A tryptophan near the end of the chain marks one edge of the binding site on this target, an HTH marR-type domain-containing protein from Actinomycetes. Around it lie phenylalanines and leucines, with arginines farther along the site. The binder is a 66-residue miniprotein with three helices. All structures and outcomes here are computed, and none has been tested by experiment.

Target sequence: MSPQEELAEDFAQHYVRLGMTTTAARVLGHLLVEPSGRADAPSLAAALGVAKSSMSVALATLETLGLVVRSRPPRERRDSYALGDDAFEKAFASKLPALSSFAALADRGLELAEPDSSSAQRLERMRAFYAFMLREFPKLLDQWQRESVGGQT

Starting binder sequence: SLMEIVEAMMDYNEFLTKDAAAAGDERNERKFSNAFDMLSDLRSKLRRGSEKGVIPAIFEIAIMMN

Co-folded model of the target and the binder:
Amino acid sequence: MSPQEELAEDFAQHYVRLGMTTTAARVLGHLLVEPSGRADAPSLAAALGVAKSSMSVALATLETLGLVVRSRPPRERRDSYALGDDAFEKAFASKLPALSSFAALADRGLELAEPDSSSAQRLERMRAFYAFMLREFPKLLDQWQRESVGGQT
Amino acid sequence: SLMEIVEAMMDYNEFLTKDAAAAGDERNERKFSNAFDMLSDLRSKLRRGSEKGVIPAIFEIAIMMN
């Protein structure tokens, strides 16, 4: 097993712990380490040692969740799948306003919470975390976009 | 920095794990504990000087936390 395959399996096991099926988790792990960043369904099924039907289900699920993007390059007979560079960016950019909403909800909750209560402590932690994420995630998204473009060369 | 983001996410998931455990919420306790473990692995990668795959993994963990 190559070092890339070992890394892919390590990531896959963590996705399984979060409730993802083994096949879907392994697809994400494989695509994370794939040099081209893309693979078709037969290649994925062969690489992961799973039946074609299981791969089809996993890919459909990942596509619905926005974690994988399907495309058909010109002159190709088969769909190609990649981690959603654009889908992740667009999905995550659309969630940035939600970070602001969560911070605002925590602020409103703090107005109602009993001072020094466990409720107030939870809301303060929530506010601080989402405020940090609101500051940092746009920078992280910009960094990822630059690295993805650079990685294409 | 990537390390700062990973550490902030670890800190919050550790808090959420304890909060879920105190509430008897085994499903969320397991979810947040697992997210913490995944982030700890990313921190280890960063400490070894590798950033390969870390940014997409951060986004995926953030999606699954919700």

Helix 1 of the binder lies along the target's Arg122 to Leu140, helix 2 rests near its Arg17 and Leu18, and helix 3 meets its Phe88, Phe92 and Trp144. Each variant is made from the current lead, initially the starting design. Changed residues always belong to the binder, and the residues they touch belong to the target.

The first variant is A8K/M38L. Ala8 in helix 1 lies against Phe132, and Met38 in helix 2 against His14 and Leu18. The variant is predicted to bind more tightly and becomes the current lead. Lys8 still meets Phe132, while Leu38 touches Arg17 and Leu18. Lysine's longer hydrocarbon stem may cover the ring better, or leucine may fit more snugly, but the two effects cannot be separated.

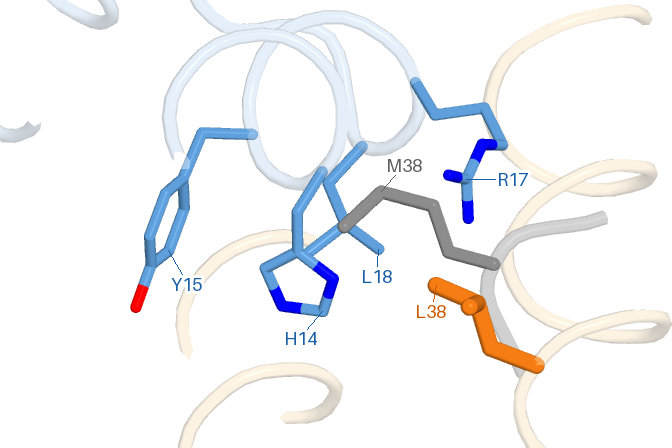
M38L near target His14, Arg17 and Leu18, with the old side chain gray, the new one orange and target residues blue. These views use one predicted model apiece and draw its polar contacts as dashes; a bond that most other predictions lack is treated as absent in the text.

K31R/E60D alters Lys31 in helix 2, which grazes Leu18, and Glu60 in helix 3, which hydrogen-bonds to His14 and Tyr15 and leans on Tyr15 and Phe88. Predicted binding is about as strong as before, so the lead stays. Arg31 makes no lasting contact, and the shorter Asp60 keeps only the His14 bond, suggesting that glutamate's other contacts are dispensable.

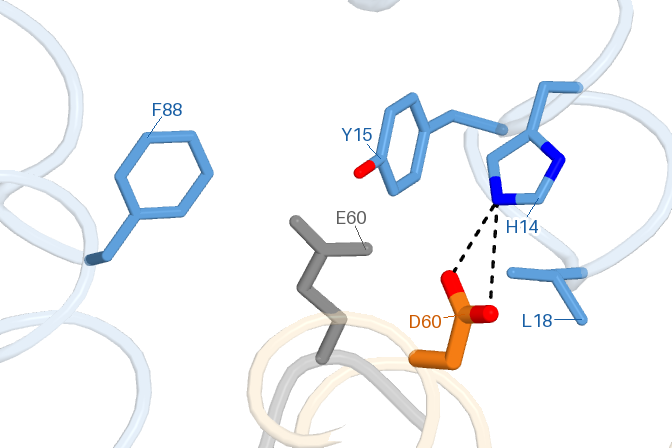
E60D beside target His14, Tyr15 and Phe88.

F15N/F59H replaces two phenylalanines. Phe15 in helix 1 rests on Arg122 and Arg125, while Phe59 in helix 3 nestles among Phe92, Phe137, Leu140, Leu141 and Trp144. Modelled recognition of the target is far poorer, and no reliable binding arrangement emerges. Smaller, polar side chains probably leave nonpolar surface uncovered at both places.

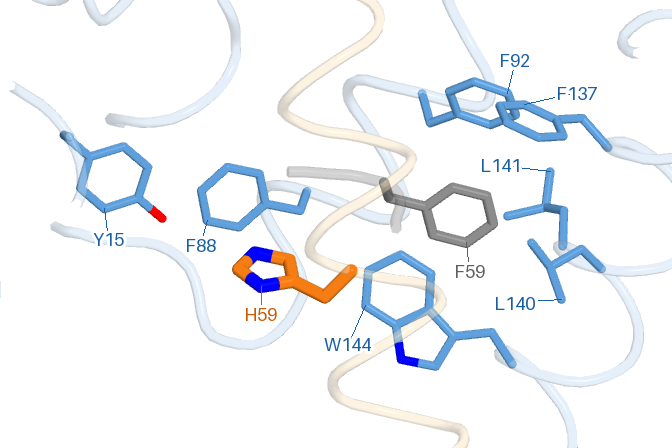
F59H, overlaid on the earlier pose, among target Phe92, Phe137 and Trp144.

In K8P/D11P, the affected residues are Lys8, on Phe132, and Asp11, which forms a salt bridge with Arg125. The prediction is a severe impairment, with the binder's position left uncertain. Proline cannot donate a backbone hydrogen bond, so two of them likely disrupt helix 1, besides removing the salt bridge.

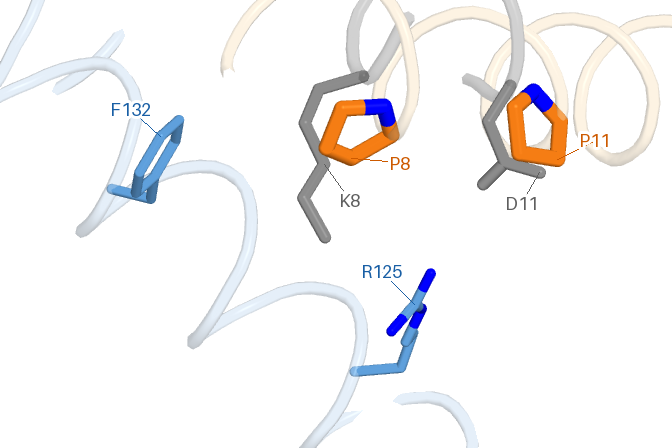
K8P and D11P opposite target Phe132 and Arg125.

Y12K/K31E changes Tyr12, which lies across Arg125, Met126 and Phe129, and the peripheral Lys31. The computed verdict is a greatly impaired binder that cannot be placed with confidence. Lys12 would lose the ring's packing and bring positive charge next to Arg125, a plausible cause, although Glu31 may contribute.

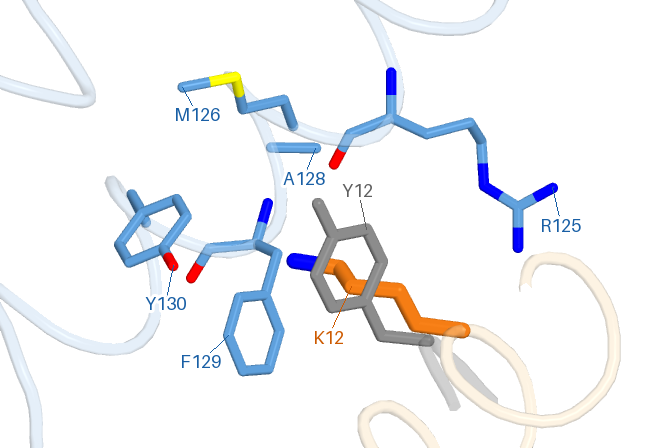
Y12K, overlaid on the earlier pose, near target Arg125, Met126 and Phe129.

D19K/E60W changes two acids: Asp19 in helix 1, salt-bridged to Arg122, and Glu60, bonded to His14 and Tyr15. This variant is expected to bind more loosely than the current lead. Lys19 hydrogen-bonds to Ser118, Trp60 reaches Tyr15, Met20, Leu65 and Leu67, and the binder's Ile63 gains Lys95. However, the salt bridges to Arg122 and Arg125 both disappear, and the added packing apparently does not compensate.

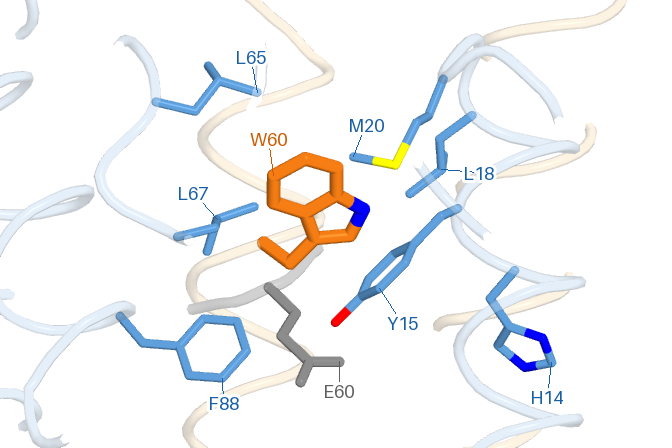
E60W among target Tyr15, Met20, Leu65 and Leu67.

K8R/F59Y makes conservative changes to Lys8, on Phe132, and Phe59, in its hydrophobic pocket. It is predicted to bind less strongly. Arg8 keeps Phe132 but approaches the like-charged Arg135. Tyr59 hydrogen-bonds to the backbone of Leu141 and loses Trp144, while the binder's Asp19 no longer packs against Arg122. Either charge repulsion or a poorly accommodated hydroxyl could be responsible.

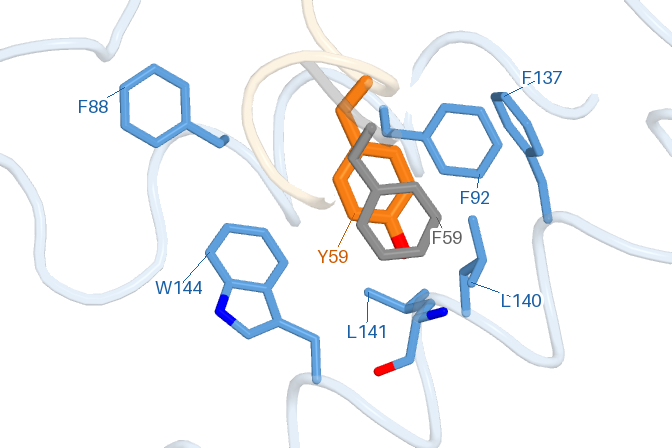
F59Y among target Phe92, Leu141 and Trp144.

F59Y/I63K pairs the same pocket change with one at Ile63, which touches Phe88 from helix 3. Predicted recognition is poorer. The binder shifts, placing Tyr59 against Ala91, Phe92 and Lys95, and Lys63 near the positive charge of Lys95. Despite new contacts elsewhere, the binder's Ile55, Pro56 and Ile58 lose Gln143, Trp144 and Leu140, respectively. This face of helix 3 seems better suited to nonpolar side chains.

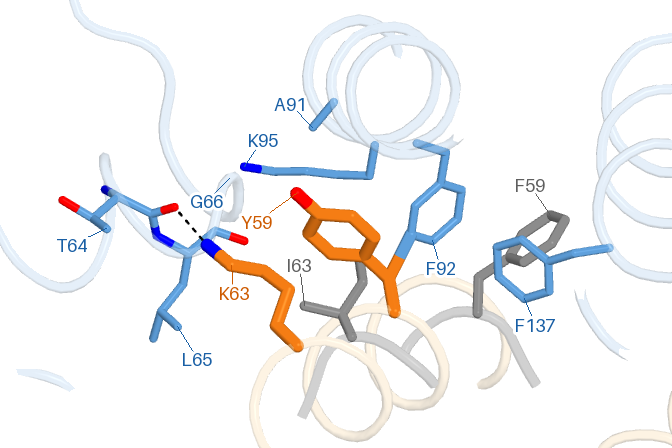
F59Y and I63K near target Ala91, Phe92 and Lys95.

I5F/E60Q enlarges Ile5 in helix 1, which touches Phe132, Glu136 and Leu140, and neutralizes Glu60 beside His14 and Tyr15. The expected effect on binding is an impairment. Phe5 adds Phe137 and the binder's Phe59 gains Phe88, whereas Gln60 only rests on Tyr15. Lost hydrogen bonds or crowding at position 5 might matter, but the contacts do not settle the cause.

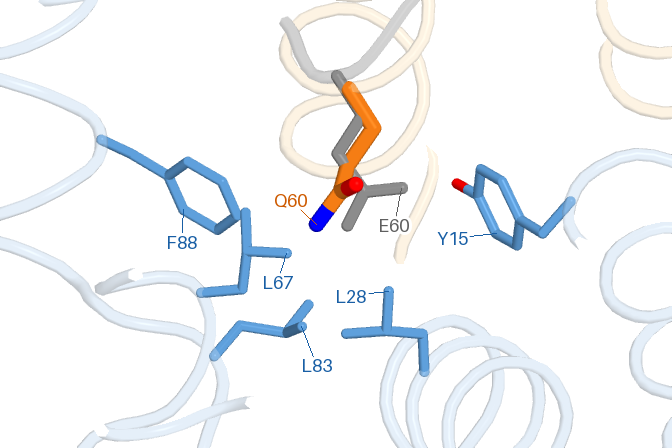
E60Q near target Tyr15 and Phe88, with the old binder overlaid on the new pose.

Y12V/F59A shrinks Tyr12, on Arg125, Met126 and Phe129, together with Phe59 in the pocket beside Trp144. The result is a much weaker predicted binder with no dependable placement. Both replacements are nonpolar, so hydrophobicity alone is apparently insufficient: at least one of these sites probably needs a large side chain.

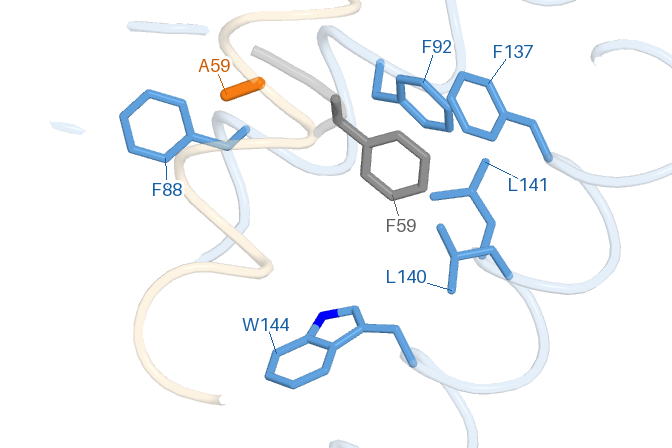
F59A facing target Phe92, Phe137 and Trp144.

K31D/E60L returns to Lys31, at the edge of Leu18, and Glu60, with its bonds to His14 and Tyr15. Modelled binding is on par with that of the current lead, which is retained. Asp31 has no stable partner. Leu60 packs against Tyr15 and Phe88, and the binder's Pro56 and Phe59 also reach Phe88. Nonpolar packing may thus substitute for hydrogen bonding here.

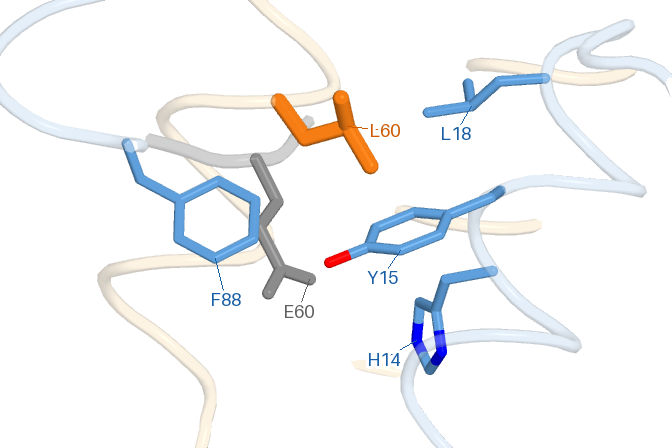
E60L beside target His14, Tyr15 and Phe88.

K8Q/A62V changes Lys8, on Phe132, and Ala62 in helix 3, on Phe137. The variant is computed to bind about as strongly, and is not carried forward. Both new residues keep the old partners, while the binder's Tyr12 gains Tyr130 and its Ile63 gains Lys95. Position 8 appears not to require a charge, and position 62 seems to have room for valine.

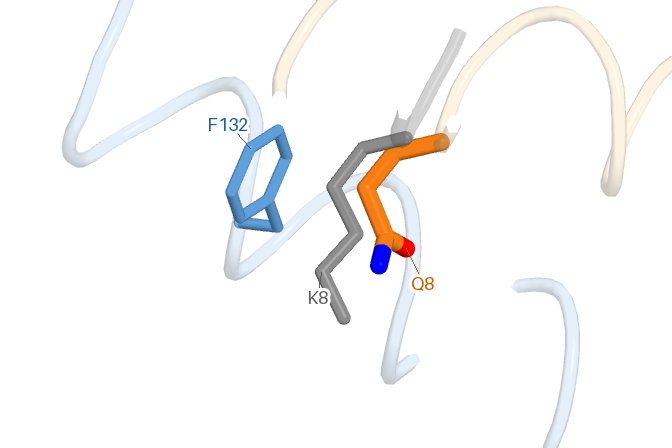
K8Q against target Phe132.

Y12E/F15Y alters the neighboring rings of helix 1, Tyr12 on Arg125, Met126 and Phe129, and Phe15 on Arg122 and Arg125. Recognition is predicted to be far poorer, and the model finds no convincing complex. Although glutamate could complement Arg125, it joins lysine and valine in lacking a ring to cover Met126 and Phe129. The added hydroxyl at position 15 may also play a part.

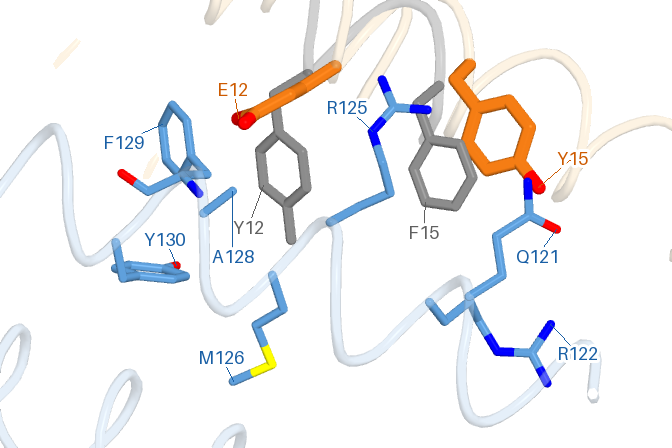
Y12E and F15Y, overlaid on the earlier pose, near target Arg122, Arg125 and Phe129.

I5K/E51Y changes Ile5, against Phe132, Glu136 and Leu140, and Glu51, a loop residue that just brushes Gln143. A large loss of binding is predicted, with no trustworthy geometry. Burying lysine's charge in a mostly nonpolar patch is the likelier explanation, even with Glu136 nearby, though Tyr51 is not tested alone.

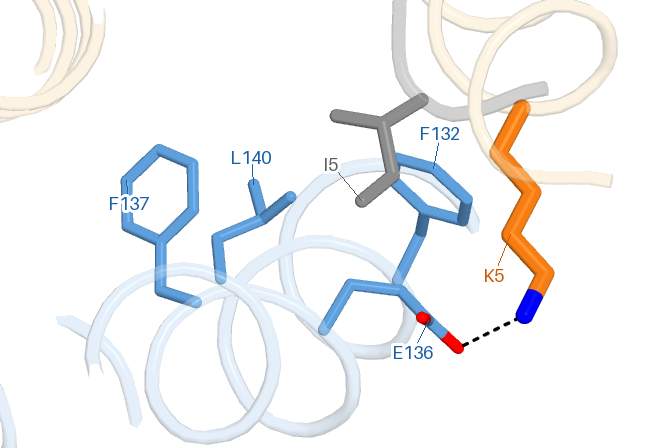
I5K near target Phe132, Glu136 and Leu140.

K8A/F59I restores the original alanine opposite Phe132 and replaces the pocket-filling Phe59 with a branched residue. The computed verdict is an impaired binder. Ala8 still touches Phe132, but Ile59 keeps only Phe92 and Phe137, and the binder's Glu60 loses its bond to Tyr15. Isoleucine seems too short to reach Leu140, Leu141 and Trp144, and the reversion may add to the cost.

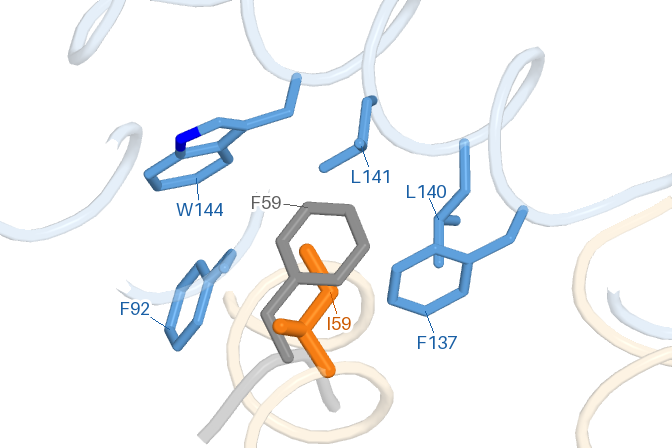
F59I among target Phe92, Phe137, Leu141 and Trp144.

D11R/P56D reverses the charge of Asp11, the partner of Arg125, and replaces Pro56, which sits against Trp144 early in helix 3. The variant is predicted to bind far more loosely, and its orientation is unresolved. Arg11 would repel Arg125, while Asp56 would press a carboxylate against an aromatic face, so either could be damaging.

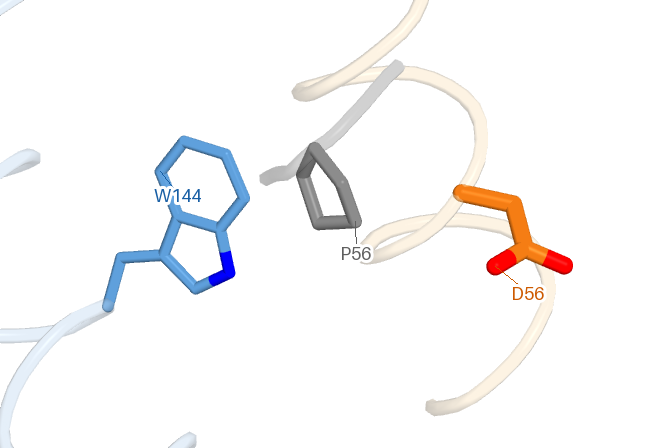
P56D, overlaid on the earlier pose, beside target Trp144.

A35S/K52D changes Ala35 in helix 2, which scarcely reaches Leu18, and Lys52, a loop residue without steady contact. It is predicted to bind more strongly and becomes the current lead. Ser35 still only grazes Leu18, and Asp52 has no lasting partner, so their own contacts do not explain the gain. Elsewhere, the binder's Asp11 adds a backbone hydrogen bond with Arg125, Lys31 meets Gly19 and Ala62 meets Phe92, perhaps reflecting a subtle settling of the helices.

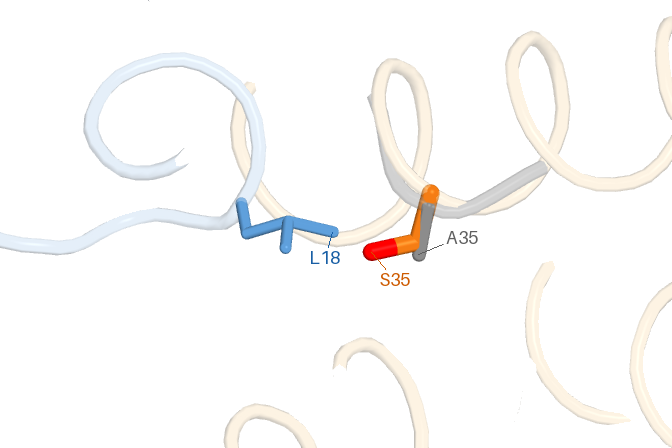
A35S near target Leu18.

This last variant is the best overall. It carries A8K/A35S/M38L/K52D, has a confidently modelled interface, and is predicted to bind far better than the starting design.

Final binder sequence: SLMEIVEKMMDYNEFLTKDAAAAGDERNERKFSNSFDLLSDLRSKLRRGSEDGVIPAIFEIAIMMN

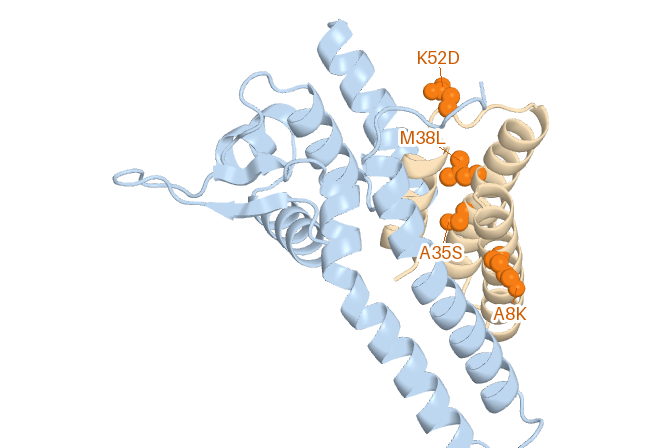
The final complex, with the target pale blue, the binder pale orange and side chains that differ from the start as orange spheres.

Because the changes came in pairs, conclusions about single positions remain inferences. The predictions favor a binder with two aromatic anchors. On helix 3, Phe59 fills the target's pocket between Phe92 and Trp144, supported by the nonpolar Ile55, Pro56, Ile58 and Ile63. On helix 1, Tyr12 and Phe15 cover the target's Arg122 to Phe129 stretch, with Asp11 and Asp19 pairing with its arginines and Ile5 covering the patch around its Phe132. Leu38 on helix 2 rests against the target's Arg17 and Leu18.

Binder positions 8, 31, 60 and 62 allow some variety, with position 60 accepting an acid or a leucine. The predictions argue against prolines within helix 1, positive charges facing the target's arginines or Lys95, charges on its nonpolar patches, and any shrinking or added polarity at the aromatic anchors.